Sequence changes in a nanobody designed against a Nocardiopsis cupin

The target is a quercetin dioxygenase-like cupin family protein from Nocardiopsis.

Target sequence: MADFATTDARVEFDHGHTEAVHLGGQFLNRMTLEPGWRWSEHMGAEAGTDLCMRTHTCLGMEGTLAFRTADGEEQRVGPGQVAFIPPGHDAWVEGDEPAVIVEWSMDR

Starting nanobody (VHH) binder, numbered sequentially along the chain: QVQLQESGGGLVQAGGSLRLSCAASGSGSVVLLMGWYRQAPGKQRELVAHSLRRGETDYADSVKGRFTISRDNAKNTVYLQMNSLKPEDTAVYYCNANLLLRYGGNADYWGQGTQVTVSS

A model of the two together, with the target as the first chain:
């Protein structure tokens, strides 16, 4: 058993943070993203890309995370919803509350 | 950006000891897991040992009691003390690290490998 609240594995960034836990040979990450966060604005420079090129499978816990895929489609992940987000996306927090998501990677 | 630099391999007689080390250098991401895998000719790569940041360790059954993994989080360095070496420990030993990325997700990095040869 692991607990995001007690992990020592944490990274901070502008408008949020990510916590990691390890279970069954896998890492799960909880991202807490503040209102005003946008991947292209806050993450792209460090990643070296204009858009996120990673694949995400995630579960919404709190708030709303919106994303736009390369084909121009926009979708939203709210509490209890599960999404697969392909490479070439932008993402942002909608509304006045933080978005909290848990994600795991299918990339190998 | 992240690079793993291994050292400490070589030739040793059965019953001897070697100490491997591996340092991770690069970006300021958090290094979550460091460990060692090995691959002998004609065999699949297998886990030898790994260590999480909090000191939790796991070992292959074949090395328990003989090998000890340790890490220095301040230096992002992992060590493998190999005692009571046997010819069946002969393999290329690979350093592995998993990092938590600031822009999302995890990444695995691998060293180039260091040869350990145990003669009878």
């Amino acid at each position: 058993m692991a607990d995001f609240a007690t992990t020592d594995a944490r990274v901070e960034f502008d408008h949020g943070h990510t916590e990691a836990v390890h279970l069954g040979g896998q890492f799960l990450n909880r991202m807490t993203l503040e209102p005003g966060w946008r991947w292209s604005e806050h993450m792209g420079a460090e990643a070296g890309t204009d858009l996120c090129m990673r694949t995400h499978t995630c579960l919404g816990m709190e708030g709303t995370l919106a994303f736009r895929t390369a084909d121009g489609e926009e979708q939203r992940v709210g509490p209890g919803q599960v999404a697969f987000i392909p490479p070439g996306h932008d993402a942002w927090v909608e509304g006045d509350e933080p978005a909290v998501i848990v994600e795991w990677s299918m990339d190998r | 950006q992240v690079q793993l630099q291994e050292s400490g391999g070589g030739l040793v007689q059965a019953g001897g000891s070697l100490r491997l080390s591996c340092a991770a250098s690069g970006s300021g991401s958090v290094v979550l897991l460091m460990g060692w895998y090995r691959q002998a000719p004609g065999k699949q790569r297998e886990l030898v040992a790994h260590s999480l940041r909090r000191g939790e360790t796991d070992y292959a059954d074949s090395v328990k009691g003989r090998f000890t993994i340790s890490r220095d989080n301040a230096k992002n360095t992992v060590y493998l003390q190999m005692n009571s070496l046997k010819p069946e420990d002969t393999a290329v030993y690979y350093c592995n690290a998993n990092l938590l990325l600031r822009y999302g997700g995890n990444a695995d990095y691998w060293g180039q490998g260091t040869q350990v040869t145990v003669s009878s």

All structures and binding effects described here are predicted by computation, and none has been measured.

Trial 1 makes the changes L32→I + N98→P in the binder. L32, in CDR1, rests against target A9, A20 and F27, and N98, in CDR3, also meets target F27. Predicted affinity is lower, so the starting design remains the baseline. Both new side chains keep these contacts, but binder residues 103 to 105 lose their backbone hydrogen bonds to target W39, R54 and E103. Proline may distort CDR3, although its effect cannot be separated from that of isoleucine.

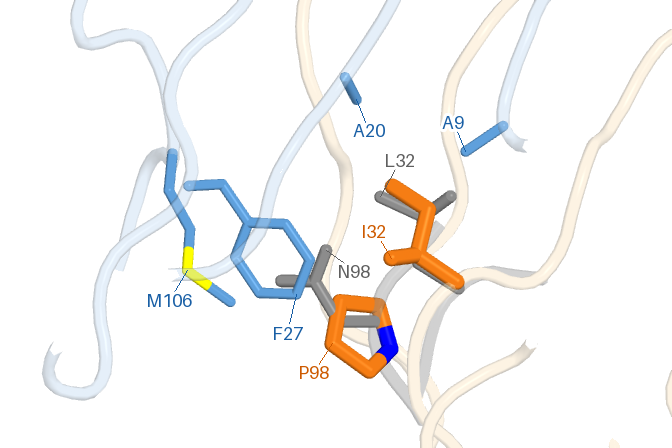
L32→I + N98→P beside target A9, A20 and F27, with old side chains in gray, new ones in orange and target residues in blue. Each close-up shows one of several predicted models, with close polar atoms joined by dashes; the text follows the consensus of the predictions, so the two can differ.

Trial 2 tests R53→Y + L101→F + G104→A. R53, in CDR2, forms a salt bridge with target D8 and touches A9, while L101 and the backbone of G104 contact target R54. The predicted effect is negative. Y53 retains only the A9 contact, F101 leaves target R54 and grazes V11, and A104 preserves the backbone hydrogen bond. The loss of a charge pair together with some CDR3 packing may account for the decline.

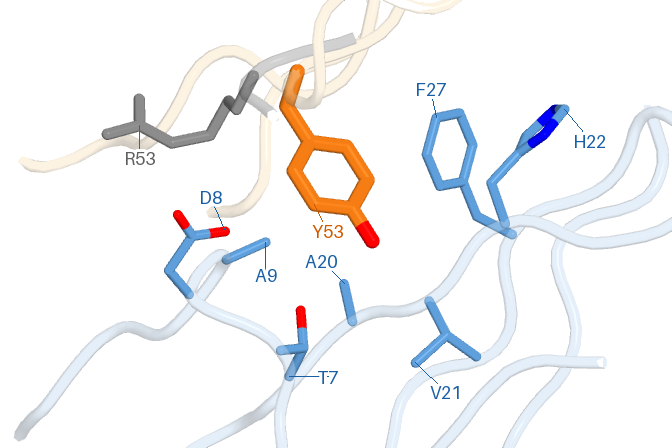
R53→Y with target D8, A9 and neighboring residues.

Trial 3 combines R53→M + N106→P, replacing the partner of target D8 and a CDR3 asparagine that touches target F27 and hydrogen bonds to target N29 and R54. Predicted affinity is essentially unchanged, and the baseline is kept. M53 lies against target D8 and A9, while P106 lies against F27 and N29 and keeps the backbone bond to target R54. Added packing may roughly compensate for the polar interactions given up.

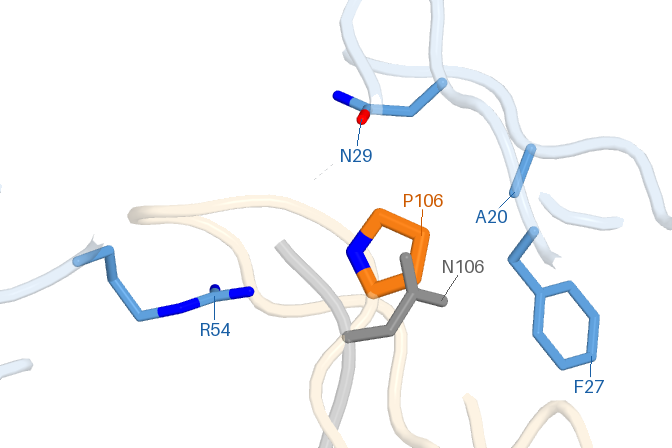
N106→P with target F27, N29 and R54.

Trial 4 introduces L32→F + L100→M. These leucines cover adjoining parts of the target's strands, L32 at A9, A20 and F27, and L100, in CDR3, at V11, T18 and A20. The pair gives lower predicted affinity. F32 extends to target V21 and H22, and M100 to A9 and E19, but binder R102 loses its hydrogen bond to the backbone of target E12. The longer side chains may touch more surface while fitting it less well.

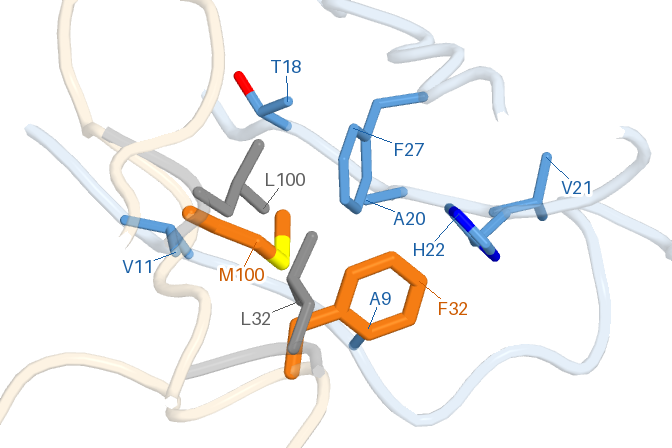
L32→F + L100→M with target A9, V11, A20, H22 and F27.

In trial 5, L32→V + R53→E alters the leucine on target A9, A20 and F27 and the arginine paired with target D8. The predicted effect is about neutral, and neither change is adopted. V32 reaches only F27, and E53 makes little contact with D8. A new salt bridge between binder D108 and target R108 may offset these losses, or the original contacts may contribute only modestly.

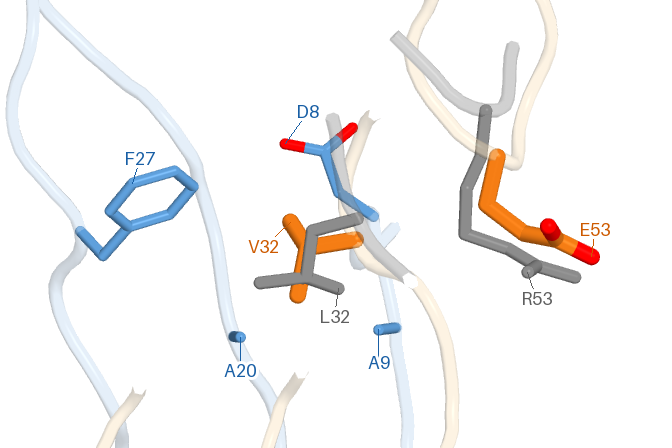
L32→V + R53→E with target D8, A9, A20 and F27.

Trial 6 applies Y103→I + D108→S in CDR3. Y103 sits against the helical target residues M43, E46 and A47, with a backbone hydrogen bond to W39, whereas D108 has no consistent partner. Predicted affinity is higher, and this design becomes the baseline. I103 keeps the W39 bond and the contacts with E46 and A47, and S108 remains unengaged. A compact aliphatic side chain may suit the helical patch, but no gained contact explains the result, and either change could be responsible.

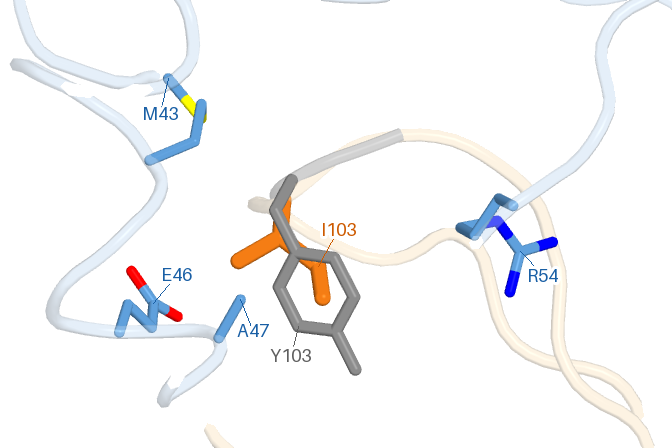
Y103→I with target M43, E46 and A47.

Trial 7 makes the changes R54→T + I103→V + N106→V. In the baseline, binder R54 in CDR2 hydrogen bonds to the backbone of target T6, I103 occupies the helical patch, and N106 bonds to target N29 and R54. The predicted effect is positive, and all three changes are carried forward. T54 has no lasting contact. V103 touches target M43 as well as E46 and A47, though without the W39 bond, and V106 lies against target F27 and N29. Better nonpolar packing is a plausible cause, but the individual contributions are unresolved.

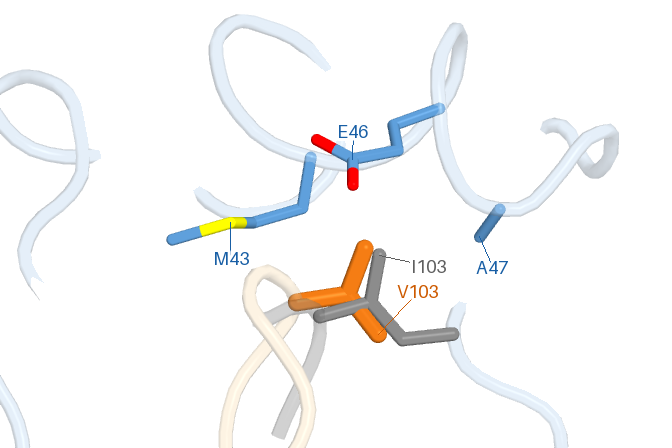
I103→V with target M43, E46 and A47.

Trial 8 tests L100→G + R102→I. L100 now spans target R10, V11, T18, E19 and A20, and R102 touches target V11 and forms a salt bridge with E46. Predicted affinity is much lower. The binder cannot be placed reliably on the target, so no new contacts can be assigned. Removing a broadly packed side chain and a charge pair at once probably deprives CDR3 of much of its anchoring.

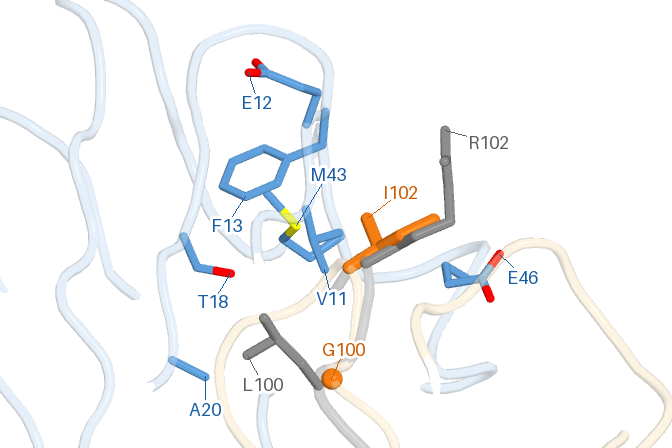
L100→G + R102→I with target V11, T18, A20 and E46.

Trial 9 pairs R102→L + G104→A, replacing the arginine that bridges to target E46 and a glycine that only brushes target M31 and R54. Here the predicted effect is negative. L102 still touches target V11 and E46, and A104 gains packing with target F13 and M31 and a backbone hydrogen bond to target R54. That these gains do not suffice suggests that the positive charge at position 102 matters.

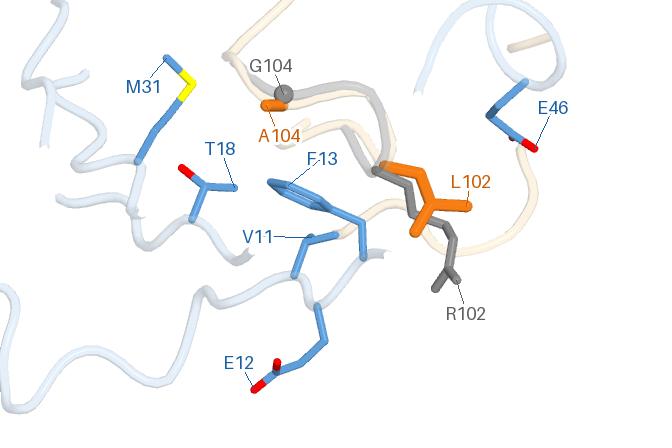
R102→L + G104→A with target V11, F13, M31 and E46.

Trial 10 introduces L32→N + R102→K. L32 rests on target A20 and F27, and R102 engages target V11 and E46. The result is far lower predicted affinity, with no dependable model of the complex. Asparagine is probably a poor match for the nonpolar patch, and lysine, though still positive, may not reproduce the reach and hydrogen bonding of arginine. Either change could dominate.

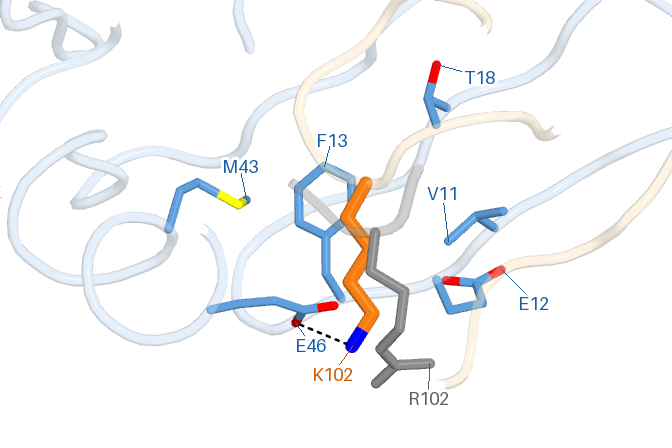
R102→K with target V11, E12 and E46.

In trial 11, the changes are L33→N + G104→S. Binder L33, in CDR1, contacts target F27 and D107, while G104 lightly touches target M31 and R54. Predicted affinity is lower than that of the baseline. N33 stays on F27 and hydrogen bonds to target H22 but leaves D107, and S104 gains packing and a backbone bond with target R54. The new hydrogen bonds may not repay the cost of burying a polar group beside an aromatic ring.

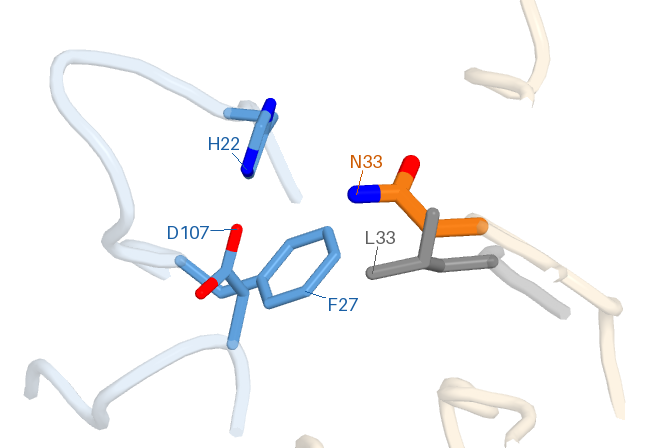
L33→N with target H22, F27 and D107.

Trial 12 applies G28→M + S108→E at two marginal contacts, G28 of CDR1 near target V11 and S108 near target R108. Their combined predicted effect is negative. M28 finds no stable partner. E108 forms a salt bridge with target R108, but binder N98 loses its packing and hydrogen bond with target D107. A charge pair at the presumably mobile end of the target chain may be worth too little to offset the other effects.

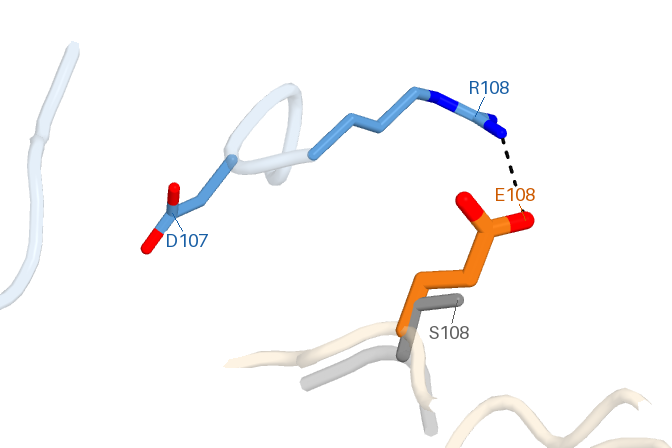
S108→E with target D107 and R108.

Trial 13 tests L100→Y + V103→H. L100 covers the target strands around V11, T18 and A20, and V103 sits on target M43, E46 and A47. The predicted effect is strongly negative. No reliable binding arrangement emerges, so contacts offer no explanation. The tyrosine ring may be too bulky for the site that leucine fills, and histidine may suit the helical patch less well than valine.

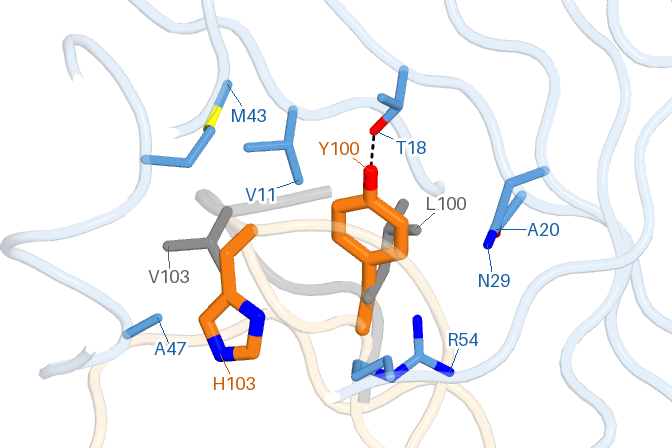
L100→Y + V103→H with target V11, T18, A20, M43 and A47.

Trial 14 combines L33→K + N98→G + V103→M. Binder L33 and N98 both touch target F27 and D107, N98 also bonds to the D107 backbone, and V103 lies on the helical patch. Predicted affinity is much lower with these changes. K33 gains a salt bridge with target D107, but G98 loses contact and M103 only skims target M31, M43 and R54. Lost packing at two separate CDR3 sites probably outweighs the new charge pair.

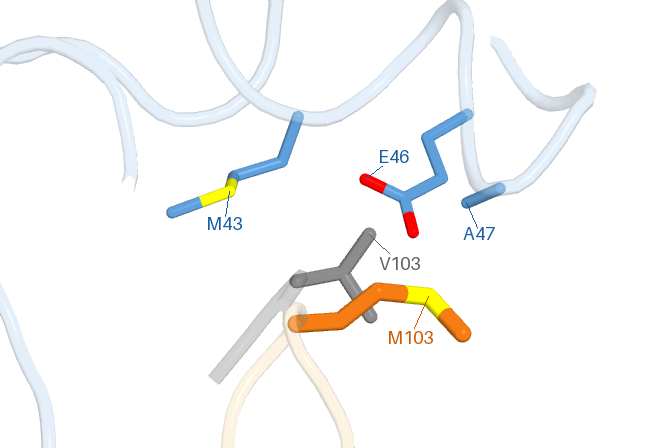
V103→M with target M43, E46 and A47.

Trial 15 makes the CDR2 changes L52→D + T54→R. L52 rests against target H22 and F27, and T54 has no regular partner. Predicted affinity is higher, and both changes enter the baseline. D52 hydrogen bonds to target H22, and the restored binder R54 now bonds to the backbone of H22 instead of T6. Binder D58 also gains a salt bridge with target R108, although N98 loses its hold on target D107. Polar pairing around the histidine plausibly helps, with neither change isolated.

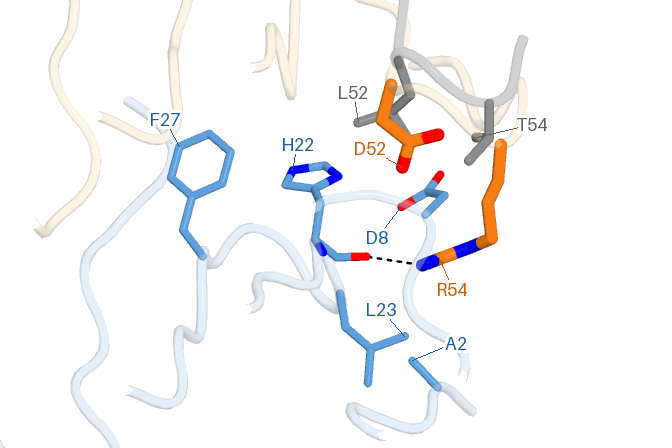
L52→D + T54→R with target H22, L23 and F27.

Trial 16 introduces N98→W + V106→N. Both old residues touch target F27, and the V106 backbone hydrogen bonds to target R54. The predicted effect is positive, making this the new baseline. W98 lies against target F27 and D107 and recovers the bond to the D107 backbone, while N106 keeps the contacts of valine and adds a hydrogen bond to target N29. The indole may help by offering both a broad surface and a hydrogen bond donor, though the restored asparagine could also contribute.

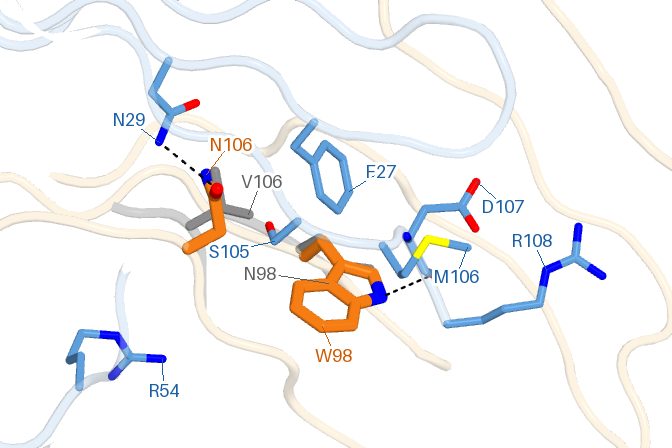
N98→W + V106→N with target F27, N29, R54 and D107.

In trial 17, the changes are R53→K + L101→F + V103→P. R53 pairs with target D8, L101 grazes target V11 and R54, and V103 covers the helical patch, its backbone again bonded to target W39. This variant has lower predicted affinity. K53 preserves the salt bridge and F101 remains peripheral, but P103 touches only M43, and binder R102 loses its contacts with target V11 and E12. Proline may reshape the loop, although F101 appears in both this trial and trial 2 and may also be unfavorable.

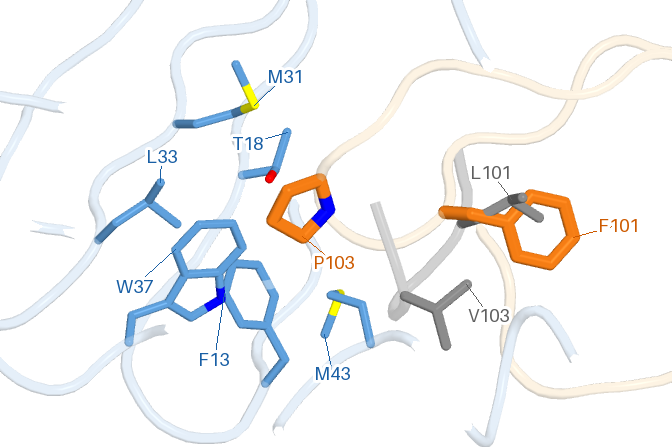
L101→F + V103→P near target F13, M31 and M43, with the old binder superimposed on the new pose.

Trial 18 tests R54→K + L100→R. Binder R54 bonds to the backbone of target H22, and L100 rests on target R10, V11, T18 and A20. Predicted affinity is far lower. K54 bonds instead to the backbone of target M1. R100 forms a salt bridge with target E103 and touches N29 but leaves R10 and A20, and the side-chain bond of binder N106 to target N29 gives way to one with S105. A charged group probably fits the leucine site poorly, and the lost H22 bond may add to the cost.

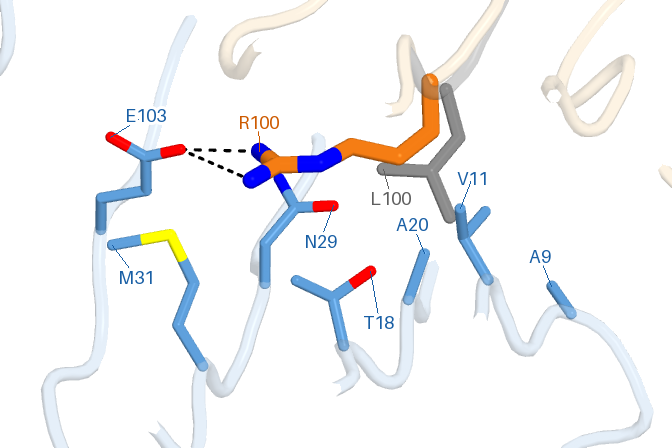
L100→R with target V11, T18, N29 and E103.

The best design overall is that of trial 16. It has a confidently modelled interface and much higher predicted affinity than the starting nanobody. Because binder positions 54 and 106 return to their original residues, its net changes are L52→D + N98→W + Y103→V + D108→S.

Final sequence: QVQLQESGGGLVQAGGSLRLSCAASGSGSVVLLMGWYRQAPGKQRELVAHSDRRGETDYADSVKGRFTISRDNAKNTVYLQMNSLKPEDTAVYYCNAWLLLRVGGNASYWGQGTQVTVSS

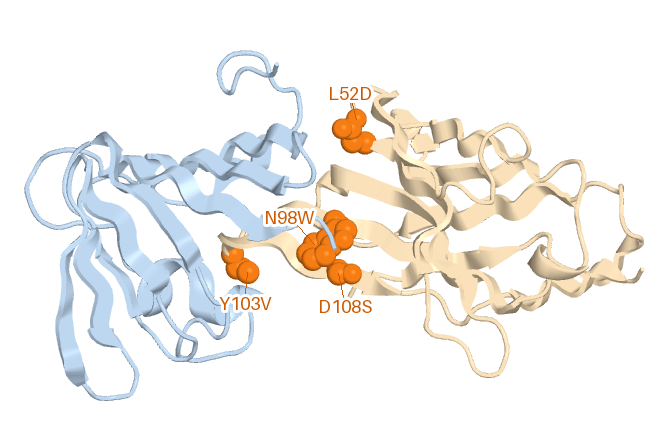
The final complex, with the target in pale blue, the binder in pale orange and side chains that differ from the start as orange spheres.

Since every trial combines changes, preferences at single positions are inferences. The predictions favor a binder that covers the target strands at V11, T18, A20 and F27 with medium-sized aliphatic side chains, here leucines at binder positions 32, 33 and 100. Every variant that replaces L100 has lower predicted affinity, usually much lower. On the helical patch, they favor arginine at binder position 102, paired with target E46, and a compact branched residue such as valine at 103, against target M43 and A47.

Around this core, the favored combination has tryptophan at binder position 98 against target F27 and D107, and aspartate at 52 with arginine at 54 to hydrogen bond with target H22. Binder positions 53 and 106 appear more tolerant, although the best design keeps arginine facing target D8 and asparagine facing target N29. The predictions disfavor designs with polar residues at binder positions 32 or 33, glycine or proline at 98, or histidine, methionine or proline at 103. They also disfavor giving up established CDR3 contacts for a new salt bridge.